This site on methionine-tRNA ligase poses a problem of mixed chemistry. Methionines, leucines and a phenylalanine offer greasy surface to bury, but they sit among flexible lysines and acidic side chains that are costly to strip of water. A binder has to cover the first group while accommodating the second.

Here the binder is a nanobody, altered one mutant at a time. Each mutant is compared with the parent sequence, meaning the best design up to that point. All structures and outcomes come from a prediction model, and real binding may differ.

The target sequence: MEVSFEDFKKMDIRVGKIIKVEEPEGSKTMLKMTVDFGNEQRIAMAGLKNYYKPEDFIDKKFVFILNLERKKFLGIESECMILAADNEKGDVVLIRPEKEIEVGSRIR

The starting nanobody: QVQLVESGGGLVQPRGSLRLSCAASGFDFGFYDMSWYRQAPGKEREMVSTILRKDGSTNYSDSVKGRFTISRDNAKNTVYLHMNSLKPEDTAVYYCNAVRLNEMPWGQGTQVTVSS

Modelled complex:
């Protein structure tokens, strides 16, 4: 099934830099990440605790979608979602810019 | 439609046993780390046990180690909690939870009551 370019353009996808990683109390799966987009900061909640260490994130740039309907995880509102690829073998692989680019750059 | 449905709760005597089941539907079960949480009246919801999708490794809260065993059956899209040596302090609503990246659906819960 095809998706129109206009529908694709509705998605607000940007490069963000993770500046803080916290482990919510009582969770063995979730991370709370503070993400800098240049003009604003947002919280991203993601089940990445068992796949990555905090040092794998801090001060590094990844790809986020910002305009999904917001949800609460463990009472914490997630304001954007980190993009990743996963598979049936158990891999979870984050998506990063191939070269250096400014925080807040739009994905198209 | 993503659903998690717990069953197997009930009233049990101290030192008794129960097996909780959580049937999952509407998603690719094998992509999710599965957990049990519980909430006693007037208390915060707490993690009981987690089983990871990748290698089946398990984690338990200190209060249940050695008494509870989590397991999963990917062919049946089901996670289990085998509860042994039950104590009155284990009385709570038990919730099934699944996690994949930014997805964290919850079941509606099943009541476990251990009479004193």
């Amino acid at each position: 099934m095809e998706v129109s370019f206009e529908d694709f353009k509705k998605m607000d996808i940007r490069v963000g830099k993770i500046i803080k990683v916290e482990e919510p109390e009582g969770s063995k799966t979730m991370l709370k990440m503070t993400v800098d987009f240049g003009n604003e900061q947002r919280i991203a909640m993601a089940g990445l605790k068992n796949y990555y260490k905090p040092e794998d994130f801090i001060d590094k740039k990844f790809v986020f979608i910002l305009n999904l309907e917001r949800k609460k995880f463990l009472g914490i509102e997630s304001e954007c979602m980190i993009l990743a690829a996963d598979n049936e073998k158990g891999d979870v692989v984050l998506i990063r810019p191939e070269k250096e680019i400014e925080v807040g750059s739009r994905i198209r | 439609q993503v659903q998690l449905v717990e069953s197997g709760g009930g009233l049990v005597q101290p030192r008794g046993s129960l097996r909780l089941s959580c049937a999952a539907s509407g998603f690719d079960f094998g992509f999710y780390d599965m957990s049990w949480y519980r909430q006693a009246p007037g208390k915060e919801r707490e993690m009981v046990s987690t089983i990871l999708r990748k290698d089946g490794s398990t984690n338990y809260s200190d209060s249940v180690k050695g008494r509870f065993t989590i397991s999963r059956d990917n062919a049946k899209n089901t996670v289990y909690l085998h509860m042994n040596s039950l104590k009155p302090e284990d009385t709570a609503v038990y919730y099934c939870n699944a996690v994949r990246l930014n997805e964290m659906p919850w079941g509606q819960g099943t009541q476990v009551t251990v009479s004193s």

Residues are numbered sequentially along each chain, with no antibody numbering scheme. At the outset, the nanobody's CDR3 loop lies across the target's M30, L48, F73 and M81 and reaches its D86. CDR1 sits by the target's D86 to E88, while CDR2 spans target residues including K28, N50 and Y51.

## Mutant 1: positions 35 and 52

With S35→Y/L52→N, predicted binding is much weaker, and the parent sequence stays. In CDR1, S35 only grazes the target's T29, while L52 in CDR2 rests against the target's N50. The model cannot place the mutant reliably. Tyrosine may crowd the interface, or asparagine may be a poor substitute for a nonpolar contact.

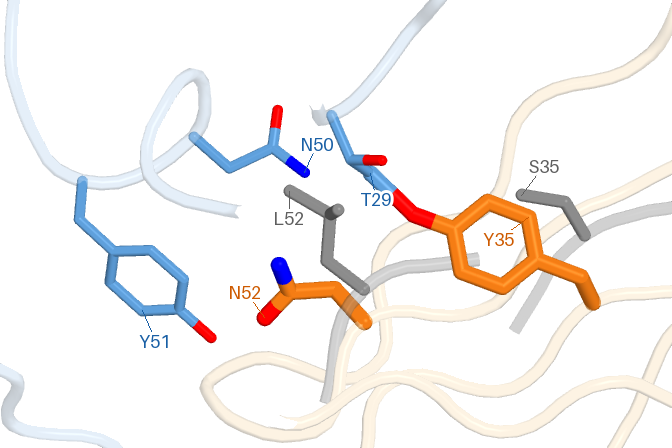
S35→Y/L52→N near target T29, N50 and Y51, with old side chains in gray, new ones in orange and target residues in blue. In every panel, a dashed line is a polar contact in that particular model; the text counts only contacts that most of the models share.

## Mutant 2: positions 54 and 101

K54→Y/L101→Y makes predicted binding far weaker. In CDR3, Y101 keeps leucine's backbone hydrogen bond to target G47 and its contacts with L48 and A84. It also reaches the target's D86 and V92 and bonds to the A84 backbone. In CDR2, Y54 leans on target G90, which lysine hardly touched.

These gains do not explain the result, although the binder's V99 does lose target M30. Both changes are dropped.

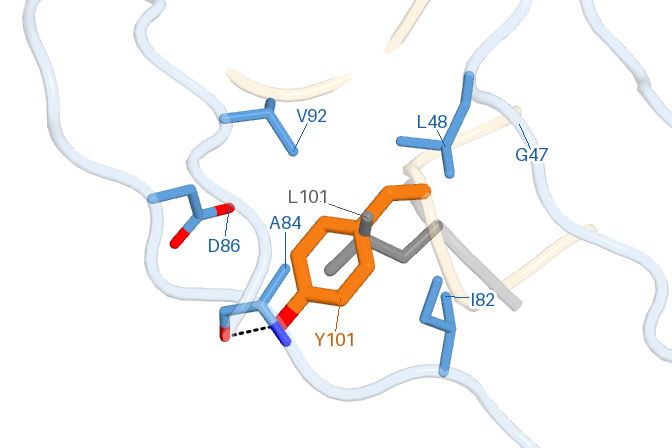
L101→Y among target G47, L48, A84, D86 and V92.

## Mutant 3: positions 33, 103 and 104

For D33→T/E103→D/M104→D, predicted binding is much weaker. M104 in CDR3 covers the target's M30, F73 and L74. Aspartate keeps only F73 of these and forms a salt bridge with target K71, probably poor compensation for the greasy surface given up.

T33 settles against target T29, D103 remains marginal, and the binder's V99 loses target T29 and M30. The parent sequence is kept.

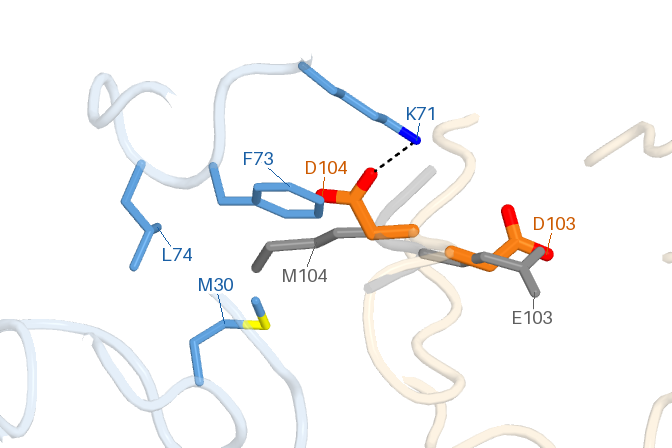
M104→D and E103→D beside target M30, K71, F73 and L74.

## Mutant 4: position 104

M104→F gives stronger predicted binding and becomes the parent sequence. The ring retains target M30 and F73 and adds K71 and K72. It gives up target L74, but the nanobody's framework W106 now lies against both F73 and L74. A broad, rigid ring plausibly suits this patch because lysines also offer long hydrocarbon stems to rest on.

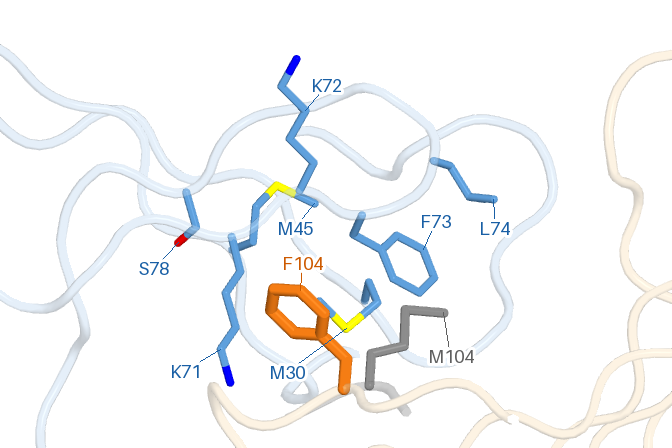
M104→F with target M30, K71, K72, F73 and L74.

## Mutant 5: positions 33, 99 and 104

Predicted binding for D33→V/V99→G/F104→D is far weaker, so none of these changes is kept. In the parent sequence, D33 touches target T29, V99 covers T29 and M30, and F104 occupies the patch around M30 and F73. The mutant has no dependable docked position, perhaps because both CDR3 changes withdraw nonpolar cover from target M30.

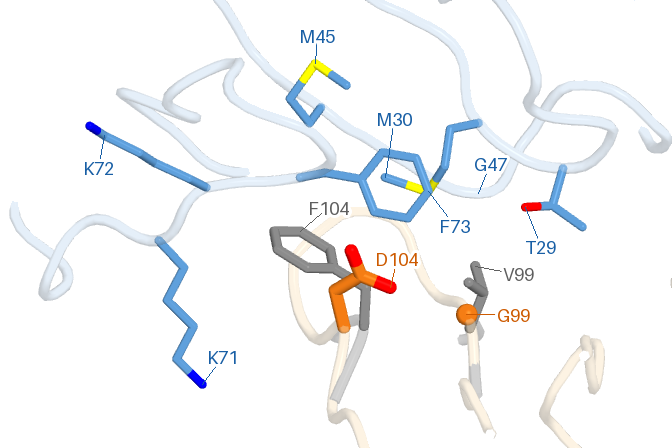
F104→D and V99→G, laid onto the parent's pose, near target T29, M30 and F73.

## Mutant 6: positions 33 and 53

D33→S/R53→S leaves predicted binding about the same, and the parent sequence stands. R53 in CDR2 hydrogen-bonds to target Y51 and the N87 backbone and touches G90, whereas serine only brushes Y51. S33 eases away from target T29, and the binder's F31 loses target D86 and N87. Either these contacts are worth little, or one change offsets the other.

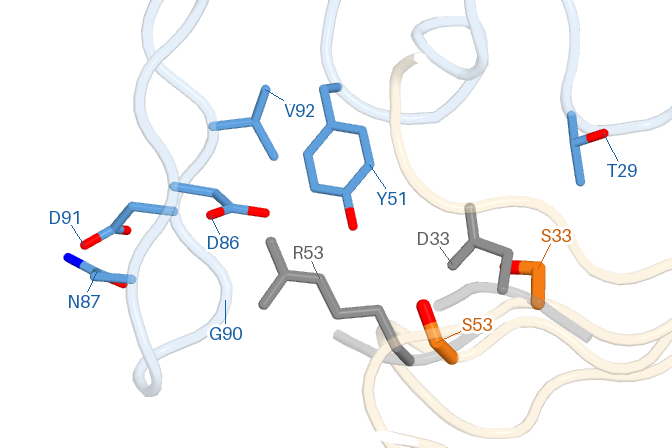
R53→S and D33→S with target T29, Y51, N87 and G90.

## Mutant 7: positions 35 and 104

The pair S35→N/F104→L yields much weaker predicted binding and is discarded. Leucine is hydrophobic, yet it makes no lasting contact where phenylalanine spanned target M30 and K71 to F73. N35 hardly reaches target T29.

Elsewhere, the binder's R53 gains a salt bridge to target D86, while its Y37 and T50 lose target L74 and K28. Position 104 may need reach and a flat face, though the change at 35 could share the blame.

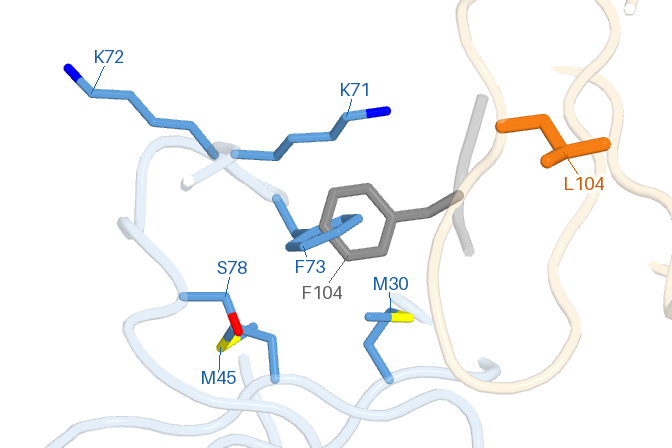
F104→L beside target M30, K71, K72 and F73.

## Mutant 8: positions 28 and 102

D28→N/N102→E weakens predicted binding sharply, and the parent sequence stays. The CDR1 change removes a negative charge near target E88, which looks harmless. In CDR3, N102 rests on target M81 and hydrogen-bonds to the I82 backbone, a setting that may not accept a longer, charged glutamate. With no reliable complex to inspect, that remains an inference.

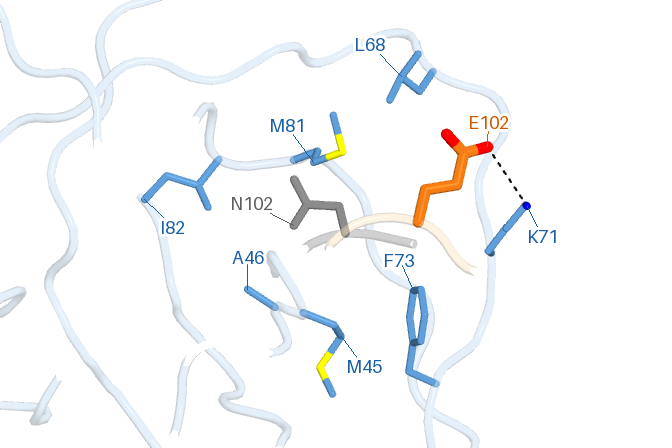
N102→E near target M45, A46, M81 and I82.

## Mutant 9: positions 29, 30 and 33

With F29→S/G30→Y/D33→S, predicted binding is stronger, and all three CDR1 changes are carried forward. Positions 29 and 30 have no steady target contact before or after, and S33 touches target T29 less than aspartate did.

Their neighbors shift instead. The binder's R53 swaps a hydrogen bond to target Y51 for one to the E88 backbone, its K54 meets target N50, and its F31 leaves target D86 and N87. The loops may sit more comfortably, but no single change can take the credit.

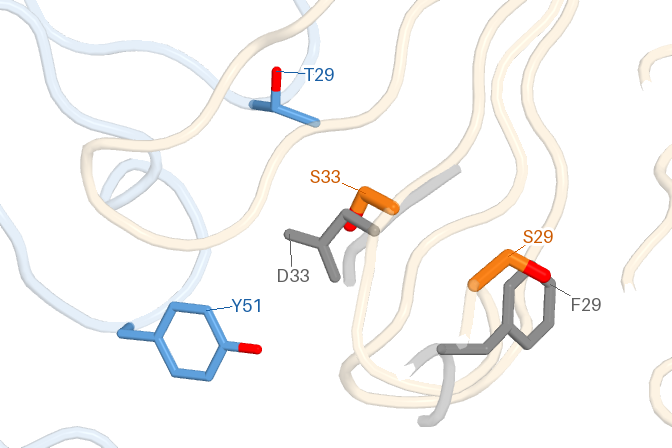
D33→S and F29→S, shown with target T29 and Y51.

## Mutant 10: positions 102 and 104

N102→R/F104→R produces far weaker predicted binding and is set aside. It replaces both the asparagine against target M81 and the ring against target M30, M45 and K71 to F73, and the model finds no convincing arrangement. Long cations probably fit badly on a greasy surface already edged with lysines.

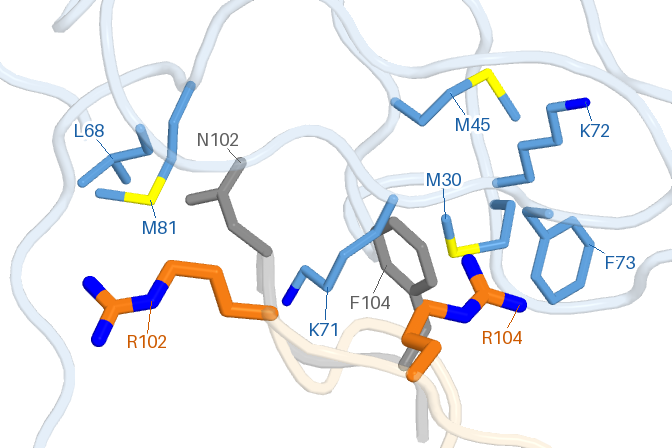
N102→R/F104→R, laid onto the parent's pose, near target M30, K71, K72, F73 and M81.

## Mutant 11: positions 99 and 103

After V99→S/E103→L, predicted binding is much weaker, so the parent sequence is retained. V99 sits against target T29 and M30, whereas E103 merely skims target K71. The mutant's placement is too uncertain to read. Exchanging valine's methyl groups for a small polar side chain is the likelier cause, though it is not tested alone.

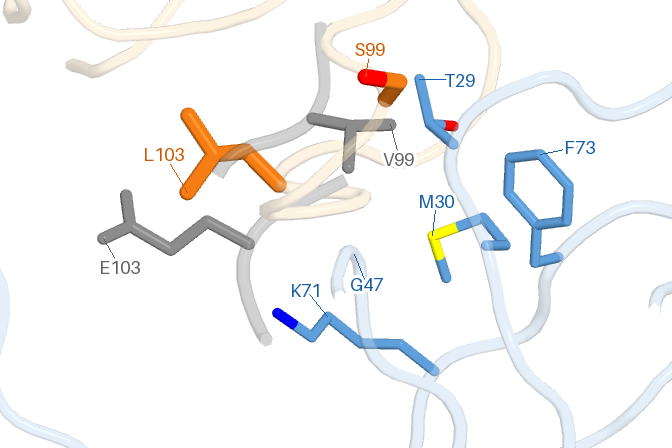
V99→S/E103→L, laid onto the parent's pose, near target T29, M30 and K71.

## Mutant 12: position 31

F31→L leaves predicted binding essentially unchanged and is not adopted here. Leucine rests against target E88 as phenylalanine did, so the ring seems dispensable. The binder's R53 trades the target's E88 backbone for the N87 backbone and a salt bridge with D86, and framework Y37 bonds to the backbone of target G26, all without a clear net benefit.

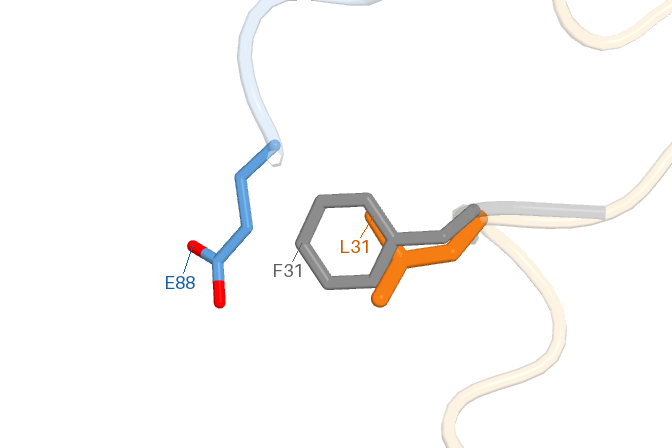
F31→L against target E88.

## Mutant 13: position 100

Predicted binding is weaker with R100→W, which is dropped. This CDR3 arginine forms a salt bridge with target D86. Tryptophan hydrogen-bonds to D86 instead, touches target M81 and makes a backbone bond with target G47.

Other contacts rearrange too: the binder's Y32 gains target L48, while its framework Y37 and M47 lose target L74 and G26. A neutral donor apparently does not replace the charge pair, and its bulk may shift the nanobody.

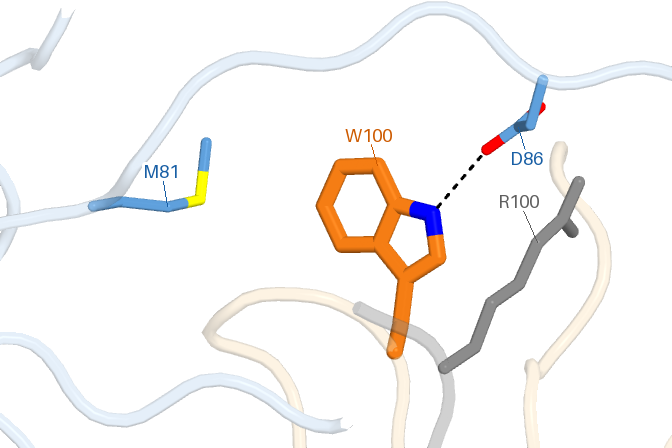
R100→W with target M81 and D86.

## Mutant 14: position 33

S33→N results in weaker predicted binding, and serine stays. Asparagine presses against target T29, which serine only brushes, but the binder's K54 loses target N50 and Y51. A larger residue at this CDR1 position may keep neighboring CDR2 from settling.

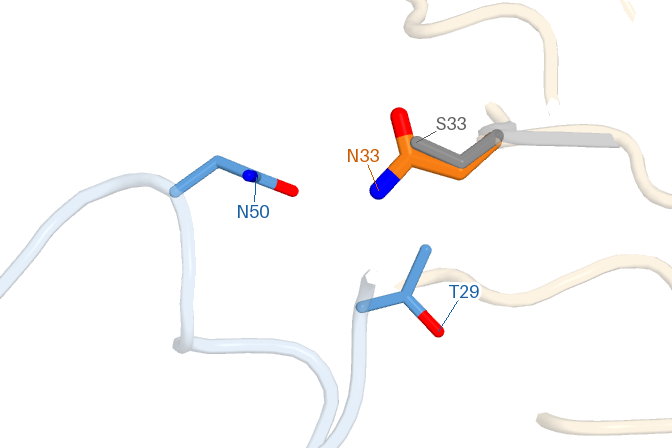
S33→N beside target T29 and N50.

## Mutant 15: positions 31, 59 and 97

The combination F31→L/N59→D/N97→D weakens predicted binding and is not kept. L31 still touches target E88. In CDR2, D59 adds a salt bridge to asparagine's existing contact with target K28, while position 97 in CDR3 only grazes target F73 either way.

Since F31→L alone is neutral, suspicion falls on the aspartates. An exposed salt bridge often earns little, and a charge near a phenylalanine may be costly to bury.

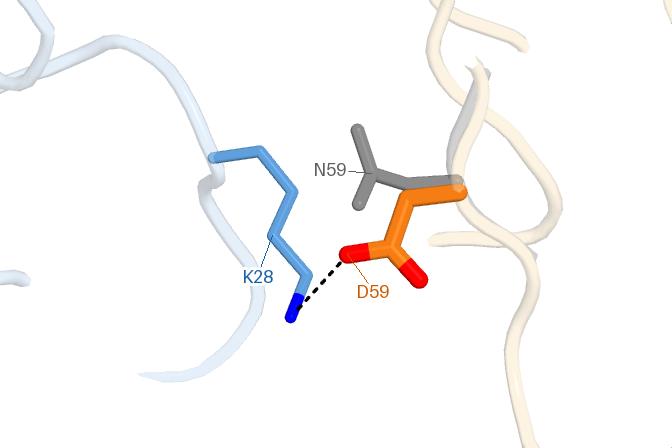
N59→D next to target K28.

## Mutant 16: positions 31 and 102

For F31→L/N102→G, predicted binding is stronger, making this the parent sequence. Glycine gives up asparagine's contact with target M81 and its bond to the I82 backbone, and only skims target M45, A46 and M81. L31 stays against target E88, which now accepts a hydrogen bond from the binder's Y30. The binder's R53 and Y37 engage target D86 and G26, as they do with F31→L alone.

Because that change is neutral by itself, glycine probably supplies the gain, perhaps by relieving crowding or letting CDR3 bend more easily.

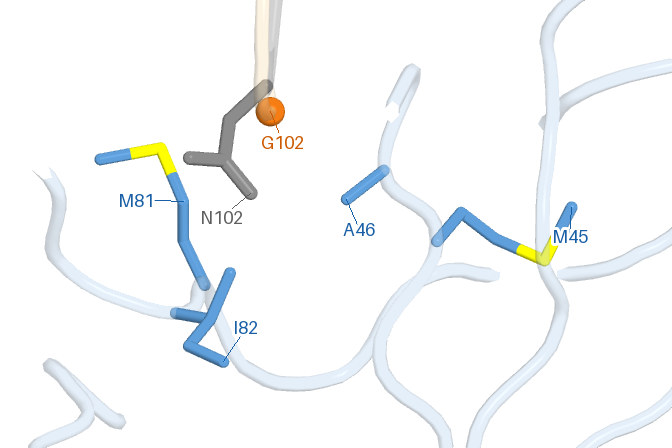
N102→G near target M45, A46, M81 and I82.

## Mutant 17: position 99

V99→L makes predicted binding much weaker, and valine is retained. Valine fits against target T29 and M30, but with just one more carbon the model no longer docks the nanobody reliably. Alongside the earlier glycine and serine mutants, this suggests a snug space that needs a compact nonpolar side chain.

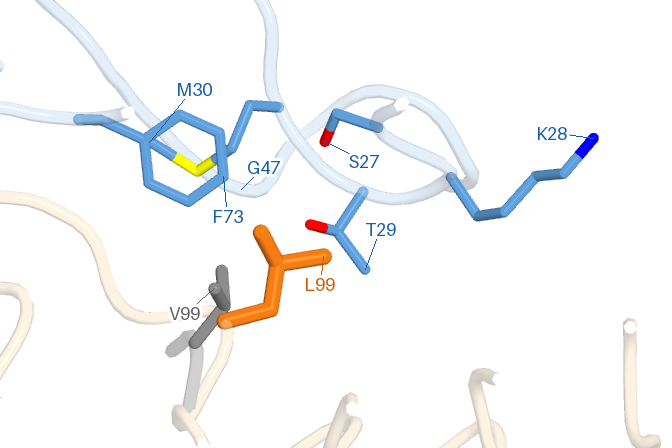
V99→L, laid onto the parent's pose, near target K28, T29, M30 and G47.

## Mutant 18: positions 59, 97 and 102

With N59→L/N97→V/G102→Y, predicted binding is far weaker, and the parent sequence stays. L59 keeps the contact with target K28, V97 loses a faint one with target F73, and Y102 reaches target L68 and M81.

Meanwhile the binder's Y30, R45 and F104 lose target E88, L74 and S78, respectively. The tyrosine may be wedging the surfaces apart, though the other changes could contribute.

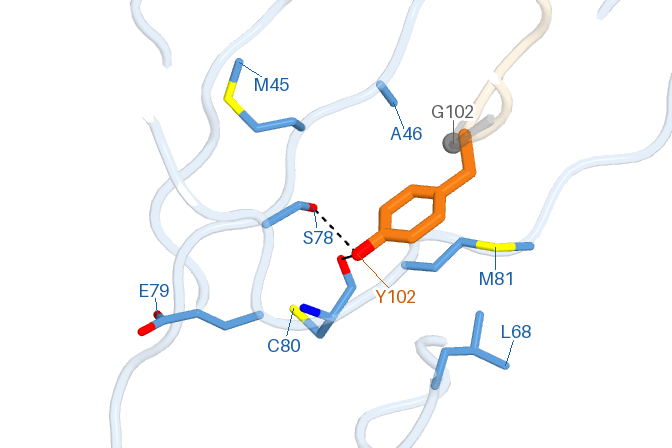
G102→Y among target M45, A46, L68 and M81.

## Mutant 19: position 102

G102→V gives weaker predicted binding and is not carried forward. Valine makes firmer contact with target M81, and the binder's L101 gains target V92. However, the binder's Y30 and Y37 lose their hydrogen bonds to target E88 and G26, and its F104 leaves target S78. Even a modest side chain here seems to disturb the wider fit.

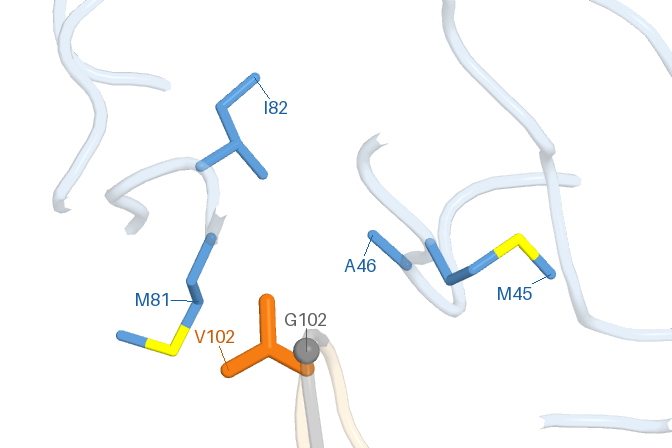
G102→V with target M45, A46, M81 and I82.

## The resulting design

The best design is mutant 16, which carries F29→S/G30→Y/F31→L/D33→S/N102→G/M104→F relative to the start. Its predicted binding is much stronger than the starting nanobody's, and its interface is modelled with confidence.

Its sequence: QVQLVESGGGLVQPRGSLRLSCAASGFDSYLYSMSWYRQAPGKEREMVSTILRKDGSTNYSDSVKGRFTISRDNAKNTVYLHMNSLKPEDTAVYYCNAVRLGEFPWGQGTQVTVSS

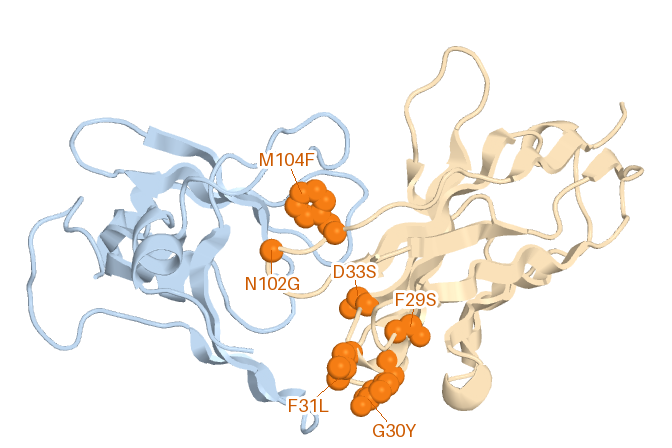
The final complex, with the target in pale blue, the nanobody in pale orange and side chains that differ from the start as orange spheres.

## What this target wants

The predictions favor a closely fitted CDR3. That means a compact valine at 99 against target T29 and M30, an arginine at 100 paired with target D86, and glycine at 102 near target M81. At 104 they favor phenylalanine, spread over target M30, F73 and the neighboring lysines. L101 supplies a backbone bond to target G47 and side-chain contact with A84, though its replacement is never tested alone.

Around this core, the modelled nanobody uses Y30 and L31 against target E88, and framework Y37, R45 and W106 against target L74. In CDR2, L52 and K54 meet target N50, N59 meets target K28, and R53 pairs with target D86, although an earlier mutant tolerates losing that arginine. Position 33 does better as serine than as asparagine.

The predictions argue against resizing position 99, adding bulk at 102 or trading away the charge at 100. Every mutant with a charge at 104 also fares badly, though always alongside other changes. Extra contacts are an unreliable guide here: several mutants gain a salt bridge or more buried contact and still have weaker predicted binding, while one that removes a side chain improves it.